# Mutating a nanobody against heat shock protein HslJ

The target is heat shock protein HslJ from Enterobacteriaceae: MSSGKVSVKREQLEHHRFVLESVNGKTVTGPELSFGEDMMVSGKMCNQFTGEGKLSDGELKVKNLAMTRMMCADPQLNALDGTLSELFSKGAQVDLTANQLTLATAETTLMYKLADLAH

The starting nanobody, numbered sequentially along its chain: QVQLVESGGGLVQAGGSLRLSCAASGYTSSIQSMGWFRQAPGKEREGVAAMDTDDGETLYADSVKGRFTISRDKGKNTVYLQMDSLKPEDTATYYCAALVQVSTYKRELQWGQGTQVTVSS

The predicted pose of the binder on its target:
Amino acid sequence: MSSGKVSVKREQLEHHRFVLESVNGKTVTGPELSFGEDMMVSGKMCNQFTGEGKLSDGELKVKNLAMTRMMCADPQLNALDGTLSELFSKGAQVDLTANQLTLATAETTLMYKLADLAH
Amino acid sequence: QVQLVESGGGLVQAGGSLRLSCAASGYTSSIQSMGWFRQAPGKEREGVAAMDTDDGETLYADSVKGRFTISRDKGKNTVYLQMDSLKPEDTATYYCAALVQVSTYKRELQWGQGTQVTVSS
């Protein structure tokens, strides 16, 4: 018997890869987010990142976030490095359906689609 | 504020070499990486090479690997792009760029004025 309506559990996130679809309703392509063993977080916006995910009562924070410090010319992706860093530091509410992950704060909503795990 | 000044562009025959320089001044302690982008007419600006200013780690576009080398003056905020085995498709305006930490969560690209590189066949 399972209920998908309480807080999202780490087992629902670990070992899954998500591809960003939108930021505040605007379509974005390229960024990714993955969760690994022990809720380790990895992915990219403009830069690649890694960090230690802490999931508590449906809120995700990421500690010890490390991002590469390289450049990209795409202003939208470059700005998203900062957006994600702030969201992870302050904590985001997590909603997960069968194939959609939403991370939200008062200012920002990131919507991700579950990637095909068969690959 | 950071100011970036490029030099070294010019006209060269295919197979030749050029060396670009970019000197940074101002609040250079805020620079996290420096690098080179290029833009040919009618195309989008693309990254060519970059270097992390702390550990010297480099990154190159696939189209220039093995031909271009980014380097820096030791202890200085000057980077160089050595361009060898130049091809006509390398013709572009080359821009120095610096990734600058401007606040806790904000990093900003700051750009030089650009220097023209023209490779004739």

All structures here are modeled, and every effect on binding is a prediction drawn from them, not a measurement.

## Step 1: S33R+Y105H

Binder S33 hydrogen-bonds to the backbone of target R69 and touches M70, while binder Y105 lies against target S85, E86 and S89, bonding to S89. What does S33R+Y105H do?

The pair is predicted to be strongly deleterious, leaving no reliable pose. Arginine may be too large for a site so near the target backbone, though either mutation could be responsible.

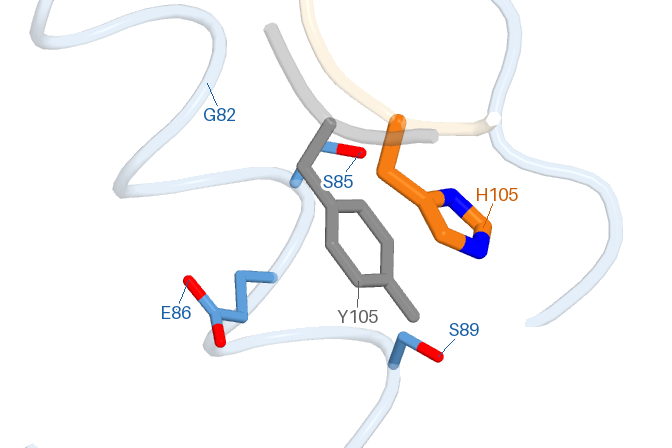
Y105H overlaid on the earlier pose near target S85, E86 and S89, with the old side chain gray, the new one orange and target residues blue. In every panel, a dashed line is a polar contact in that particular model; only those that persist from model to model count as bonds in the text.

## Step 2: Y105R+L109Y

Binder Y105 rests on the target helix carrying S85 and E86, and binder L109 contacts target M71. How does Y105R+L109Y fare?

It is predicted to be strongly deleterious, and the binding geometry becomes uncertain. Arginine might complement target E86, but it gives up an aromatic face, while the new tyrosine may crowd target M71.

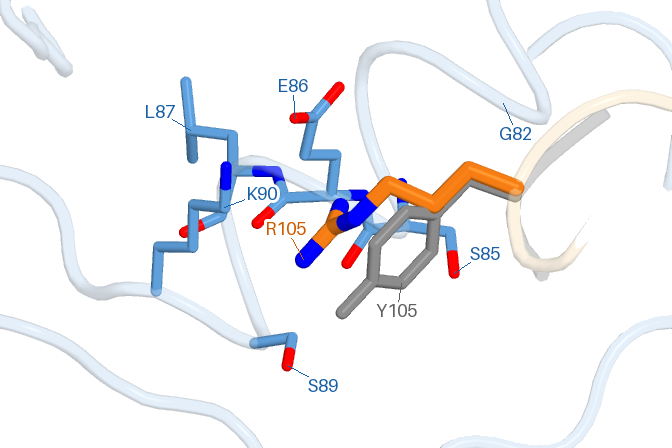
Y105R overlaid on the earlier pose near target S85, E86 and S89.

## Step 3: I31L+G35K

Binder I31 only grazes target R69, as binder G35 does target M71. What follows from I31L+G35K?

A strongly deleterious effect is predicted, with no dependable complex. Lysine is the likelier cause, since it puts a long, charged side chain beside a methionine where glycine needs almost no room.

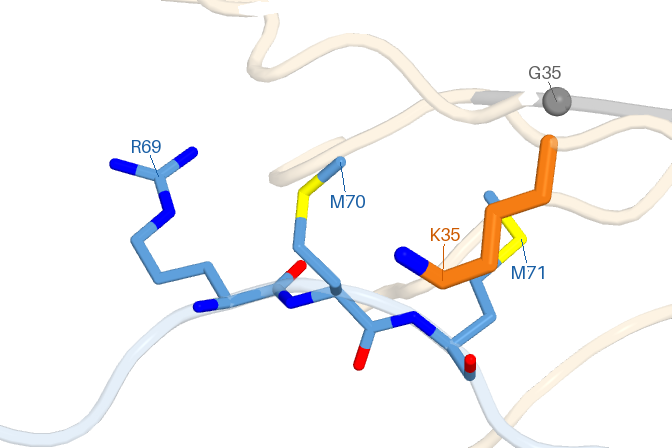
G35K overlaid on the earlier pose near target R69, M70 and M71.

## Step 4: L99F+R107I

Binder L99 touches target M71, and binder R107 makes a salt bridge with target D81 and a hydrogen bond to the T68 backbone. What is the effect of L99F+R107I?

This is predicted to be strongly deleterious, and no convincing pose emerges. Isoleucine cannot supply arginine's polar interactions, which may explain the loss, but phenylalanine's share is unknown.

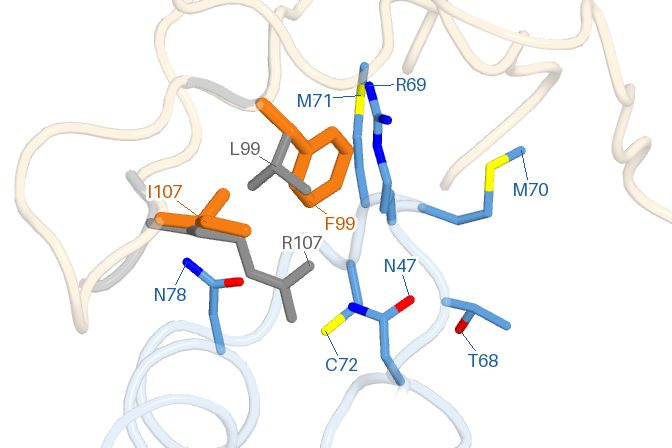
L99F+R107I overlaid on the earlier pose near target T68, M71 and N78.

## Step 5: Q32N+L99Y

Binder Q32 lies against target R69 and bonds to it through its own backbone, while binder L99 contacts target M71. What does Q32N+L99Y bring?

The pair is predicted to be beneficial and replaces the starting sequence as the working design. N32 adds a further hydrogen bond to target R69. Y99 spreads across target R69, M70, M71 and N78, bonding to D81 and the N78 backbone, and binder S33 gains a bond to the target M71 backbone. Tyrosine plausibly suits this boundary between methionines and polar groups, although the step does not separate the two mutations.

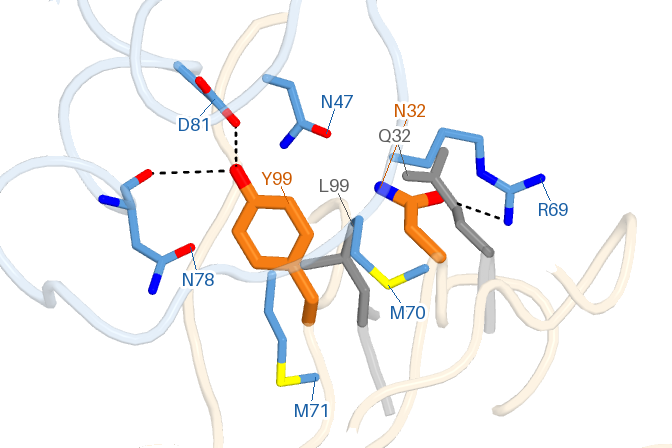
Q32N+L99Y with target R69, M71, N78 and D81.

## Step 6: Y99W+Y105E+L109N

Binder Y99 now bonds to target N78 and D81, binder Y105 covers target S85, E86 and S89, and binder L109 touches target M71 and N78. How does Y99W+Y105E+L109N compare?

It is predicted to be strongly deleterious, with no trustworthy pose. Each mutation could contribute: tryptophan lacks the hydroxyl, glutamate brings negative charge near target E86, and asparagine removes nonpolar cover from target M71.

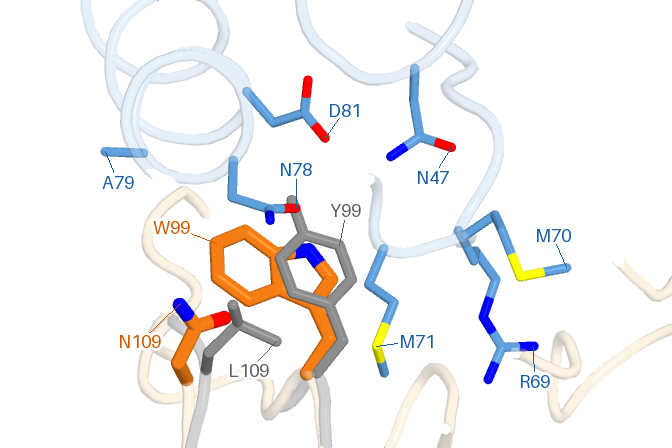
Y99W+L109N overlaid on the earlier pose near target M71, N78 and D81.

## Step 7: S33Q

Binder S33 bonds to the target backbone at R69 and M71 and touches M70 between them. What happens with S33Q alone?

The mutation is predicted to be strongly deleterious, and the nanobody can no longer be placed reliably. Glutamine also forms hydrogen bonds, so its length is the probable obstacle this close to the target backbone.

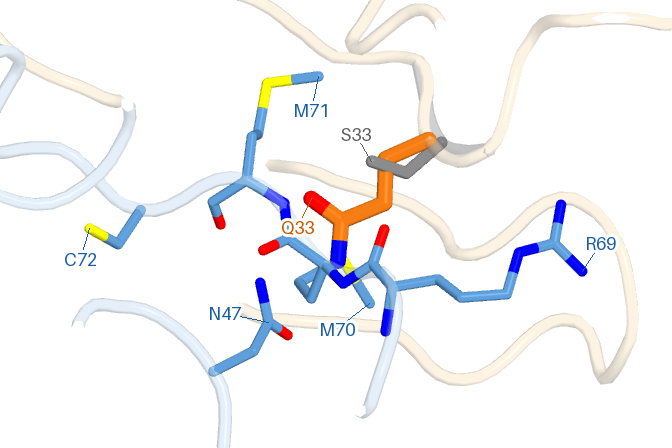
S33Q overlaid on the earlier pose near target R69, M70 and M71.

## Step 8: I31F+A50L

The backbone of binder I31 bonds to target R69, and binder A50 sits against target M70 and M71. What comes of I31F+A50L?

The predicted effect is strongly deleterious, with an uncertain pose. Leucine matches methionine chemically but may take space the target's side chains need. The phenylalanine could also disturb CDR1.

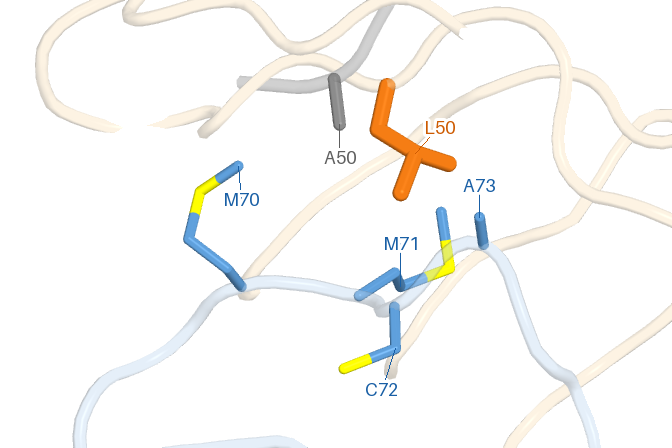
A50L with target M70, M71, C72 and A73.

## Step 9: D54G+D55S+R107Q

Binder D54 forms a salt bridge with target R69, while binder D55 has no lasting contact. Binder R107 pairs with target D81, touches M67 and bonds to the T68 backbone. Where does D54G+D55S+R107Q lead?

The combination is predicted to be deleterious. Both salt bridges disappear, G54 and Q107 only skim the target, and S55 stays unengaged. Binder L59 gains contact with target M70, apparently too little to compensate.

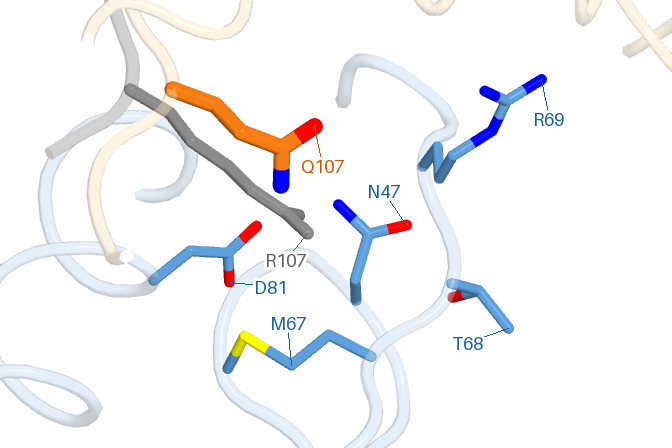
R107Q with target M67, T68 and D81.

## Step 10: I31R+L59Y+R107Q

Binder I31 makes a backbone bond to target R69, binder L59 brushes target M70 and M71, and binder R107 pairs with target D81. What about I31R+L59Y+R107Q?

This set is predicted to be strongly deleterious and yields no credible pose. Besides removing a salt bridge, it may repel target R69 or crowd the methionines.

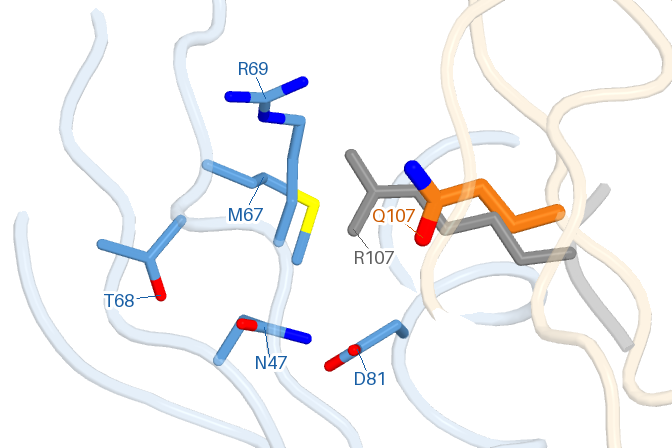
R107Q with target N47, M67, T68, R69 and D81.

## Step 11: S33L

Binder S33 touches target M70 while bonding to the backbone on either side. How does the nonpolar replacement S33L perform?

It is predicted to be strongly deleterious, with no settled pose. Since both polar glutamine and nonpolar leucine do badly, the site probably needs serine's small size, its hydroxyl, or both.

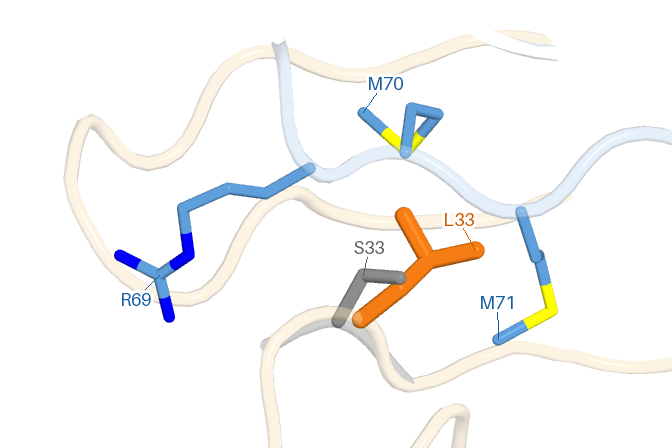
S33L overlaid on the earlier pose near target R69, M70 and M71.

## Step 12: D54G+D55S+V102R

Binder D54 pairs with target R69, whereas binder D55 and V102 make no consistent contact. What results from D54G+D55S+V102R?

The set is predicted to be beneficial and joins the working design. G54 only grazes target R69, and S55 and R102 remain unengaged. Elsewhere, binder Y105 gains bonds to the target backbone at V62 and N64. Binder Y99 bonds to target N47 but loses contact with M70 and N78, and binder N32 loses its added bond to target R69.

Contacts at the mutated positions do not explain the gain. However, step 9 differs only in having R107Q instead of V102R, which suggests that keeping R107, adding R102, or both make the difference.

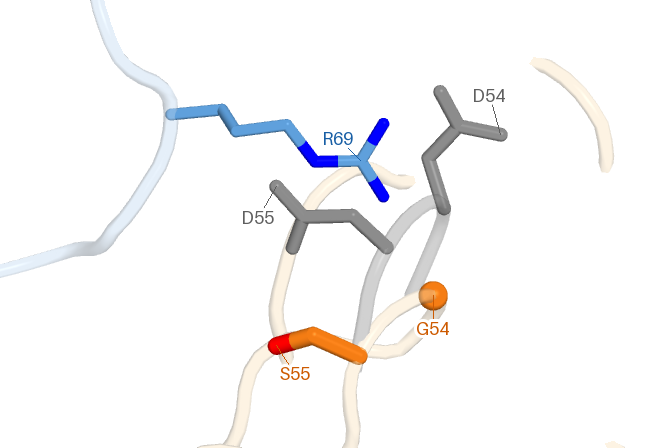
D54G+D55S with target R69.

## Step 13: S29F

Binder S29, in CDR1, has no persistent contact with the target. What does S29F change?

The mutation is predicted to be beneficial and is carried forward. F29 makes no stable contact either, but binder R107 gains a hydrogen bond to target S85, and binder Y99 loses its bond to target N47. An indirect effect on loop shape is possible, though the contacts offer no clear explanation.

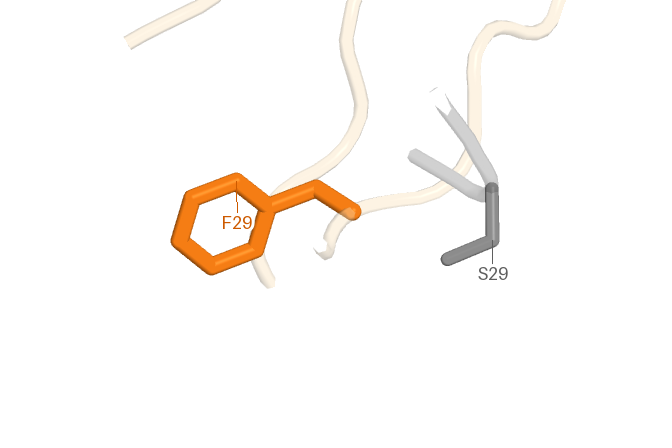
S29F with the old binder overlaid on the new pose and no target residue close enough to draw.

## Step 14: Y105H

Binder Y105 now bonds to the target backbone at V62 and N64 and rests against L65, S85 and S89. How does Y105H do on its own?

It is predicted to be deleterious. H105 touches and bonds to target S85 and E86 but gives up V62, N64 and L65, and binder G47 loses its backbone bond to target A73. The shorter side chain probably cannot span the gap between the target's helix and the neighboring backbone.

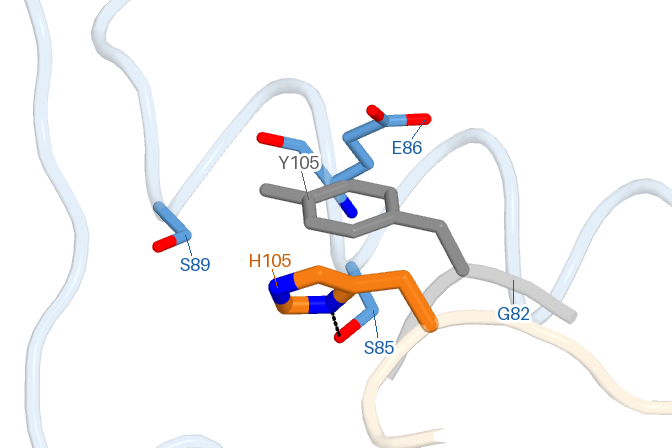
Y105H near target S85, E86 and S89, with the old binder overlaid on the new pose.

## Step 15: Y99F

Binder Y99 contacts target M71 and hydrogen-bonds to D81. What happens when Y99F removes just the hydroxyl?

The change is predicted to be strongly deleterious. F99 touches target R69, M70, M71 and N78, but the D81 bond is gone. Binder T53 and Y105 also lose bonds to target R69 and V62, respectively. Broad ring contact seems unable to replace the hydroxyl, which may help hold the whole interface in register.

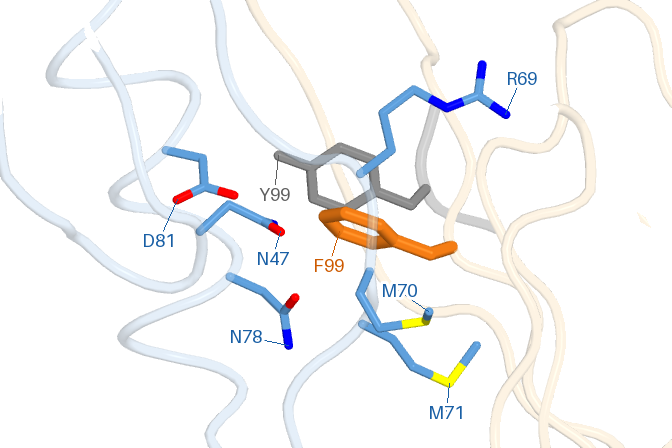
Y99F with target R69, M70, M71, N78 and D81.

## Step 16: R107F

Binder R107 lies along target M67 and D81 and bonds to S85. What is the consequence of R107F?

A strongly deleterious effect is predicted. F107 contacts only target G82, and although the binder gains contacts with target N78 and E86, it loses others with R69, A73 and P75. This partly acidic patch probably favors arginine's reach, charge and hydrogen bonding.

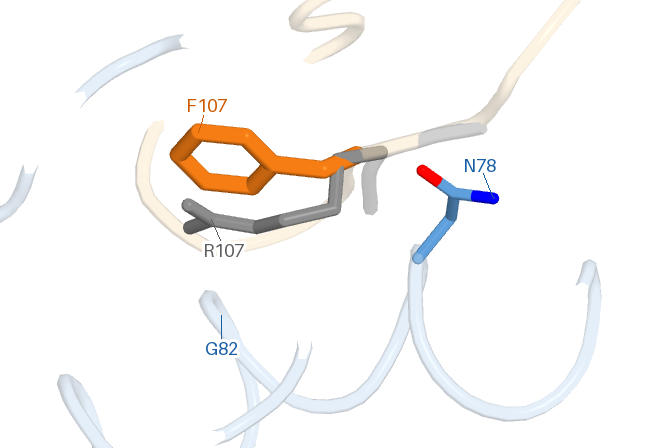
R107F with target N78 and G82.

## Step 17: G35K+L59I

Binder G35 lightly touches target M71, and binder L59 skims target M70 and M71. How does G35K+L59I turn out?

It is predicted to be strongly deleterious, without a reliable pose. The same result in step 3 points toward lysine crowding target M71, although G35K is never tested alone.

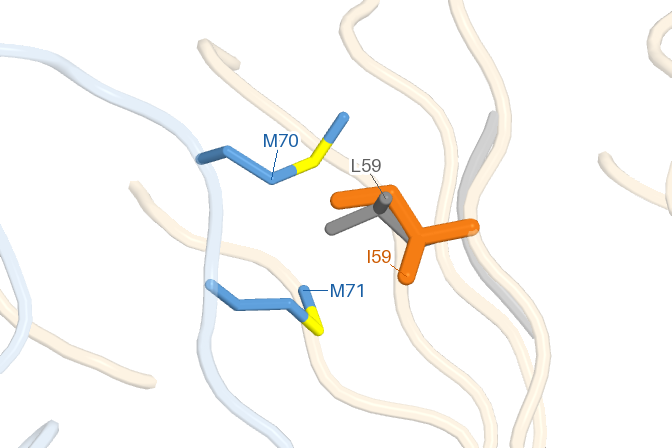
L59I overlaid on the earlier pose near target M70 and M71.

## The design with S29F+Q32N+D54G+D55S+L99Y+V102R

The best design combines steps 5, 12 and 13, whose mutations together are predicted to be strongly beneficial relative to the start.

Its sequence is: QVQLVESGGGLVQAGGSLRLSCAASGYTFSINSMGWFRQAPGKEREGVAAMDTGSGETLYADSVKGRFTISRDKGKNTVYLQMDSLKPEDTATYYCAAYVQRSTYKRELQWGQGTQVTVSS

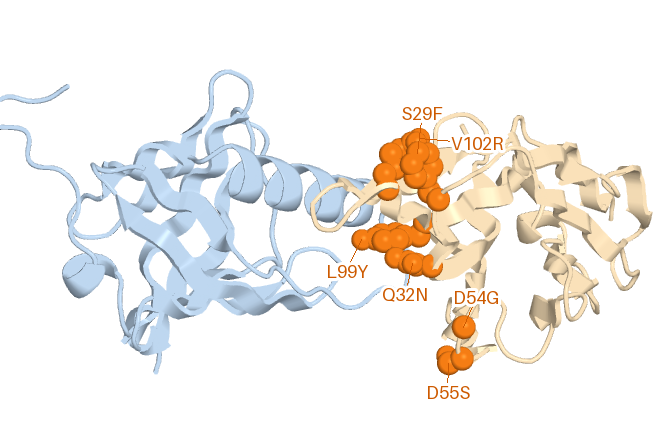
The final complex, with the target pale blue, the binder pale orange and side chains that differ from the start as orange spheres.

## What HslJ wants from a binder

The predictions favor a close fit around the target loop from R69 to A73. Target R69 takes a salt bridge from binder D52 and hydrogen bonds from binder T53 and the N32 backbone, while the bridge from binder D54 appears dispensable. A small serine at binder position 33 bonds to the loop's backbone. Binder F37, A50, A97, Y99 and L109 give target M71 a largely nonpolar surround.

In CDR3, the models favor side chains that both pack and hydrogen-bond: tyrosine at 99 for target M71 and D81, tyrosine at 105 for the target helix and the V62 and N64 backbone, and arginine at 107 for target M67, D81 and S85. Single mutations support each of these choices.

The predictions argue against enlarging binder S33, removing the Y99 hydroxyl, shortening Y105 or making R107 nonpolar. Less certainly, because the evidence comes from combined mutations, they also argue against lysine at binder position 35 and extra bulk at 50, both close to the target's methionines.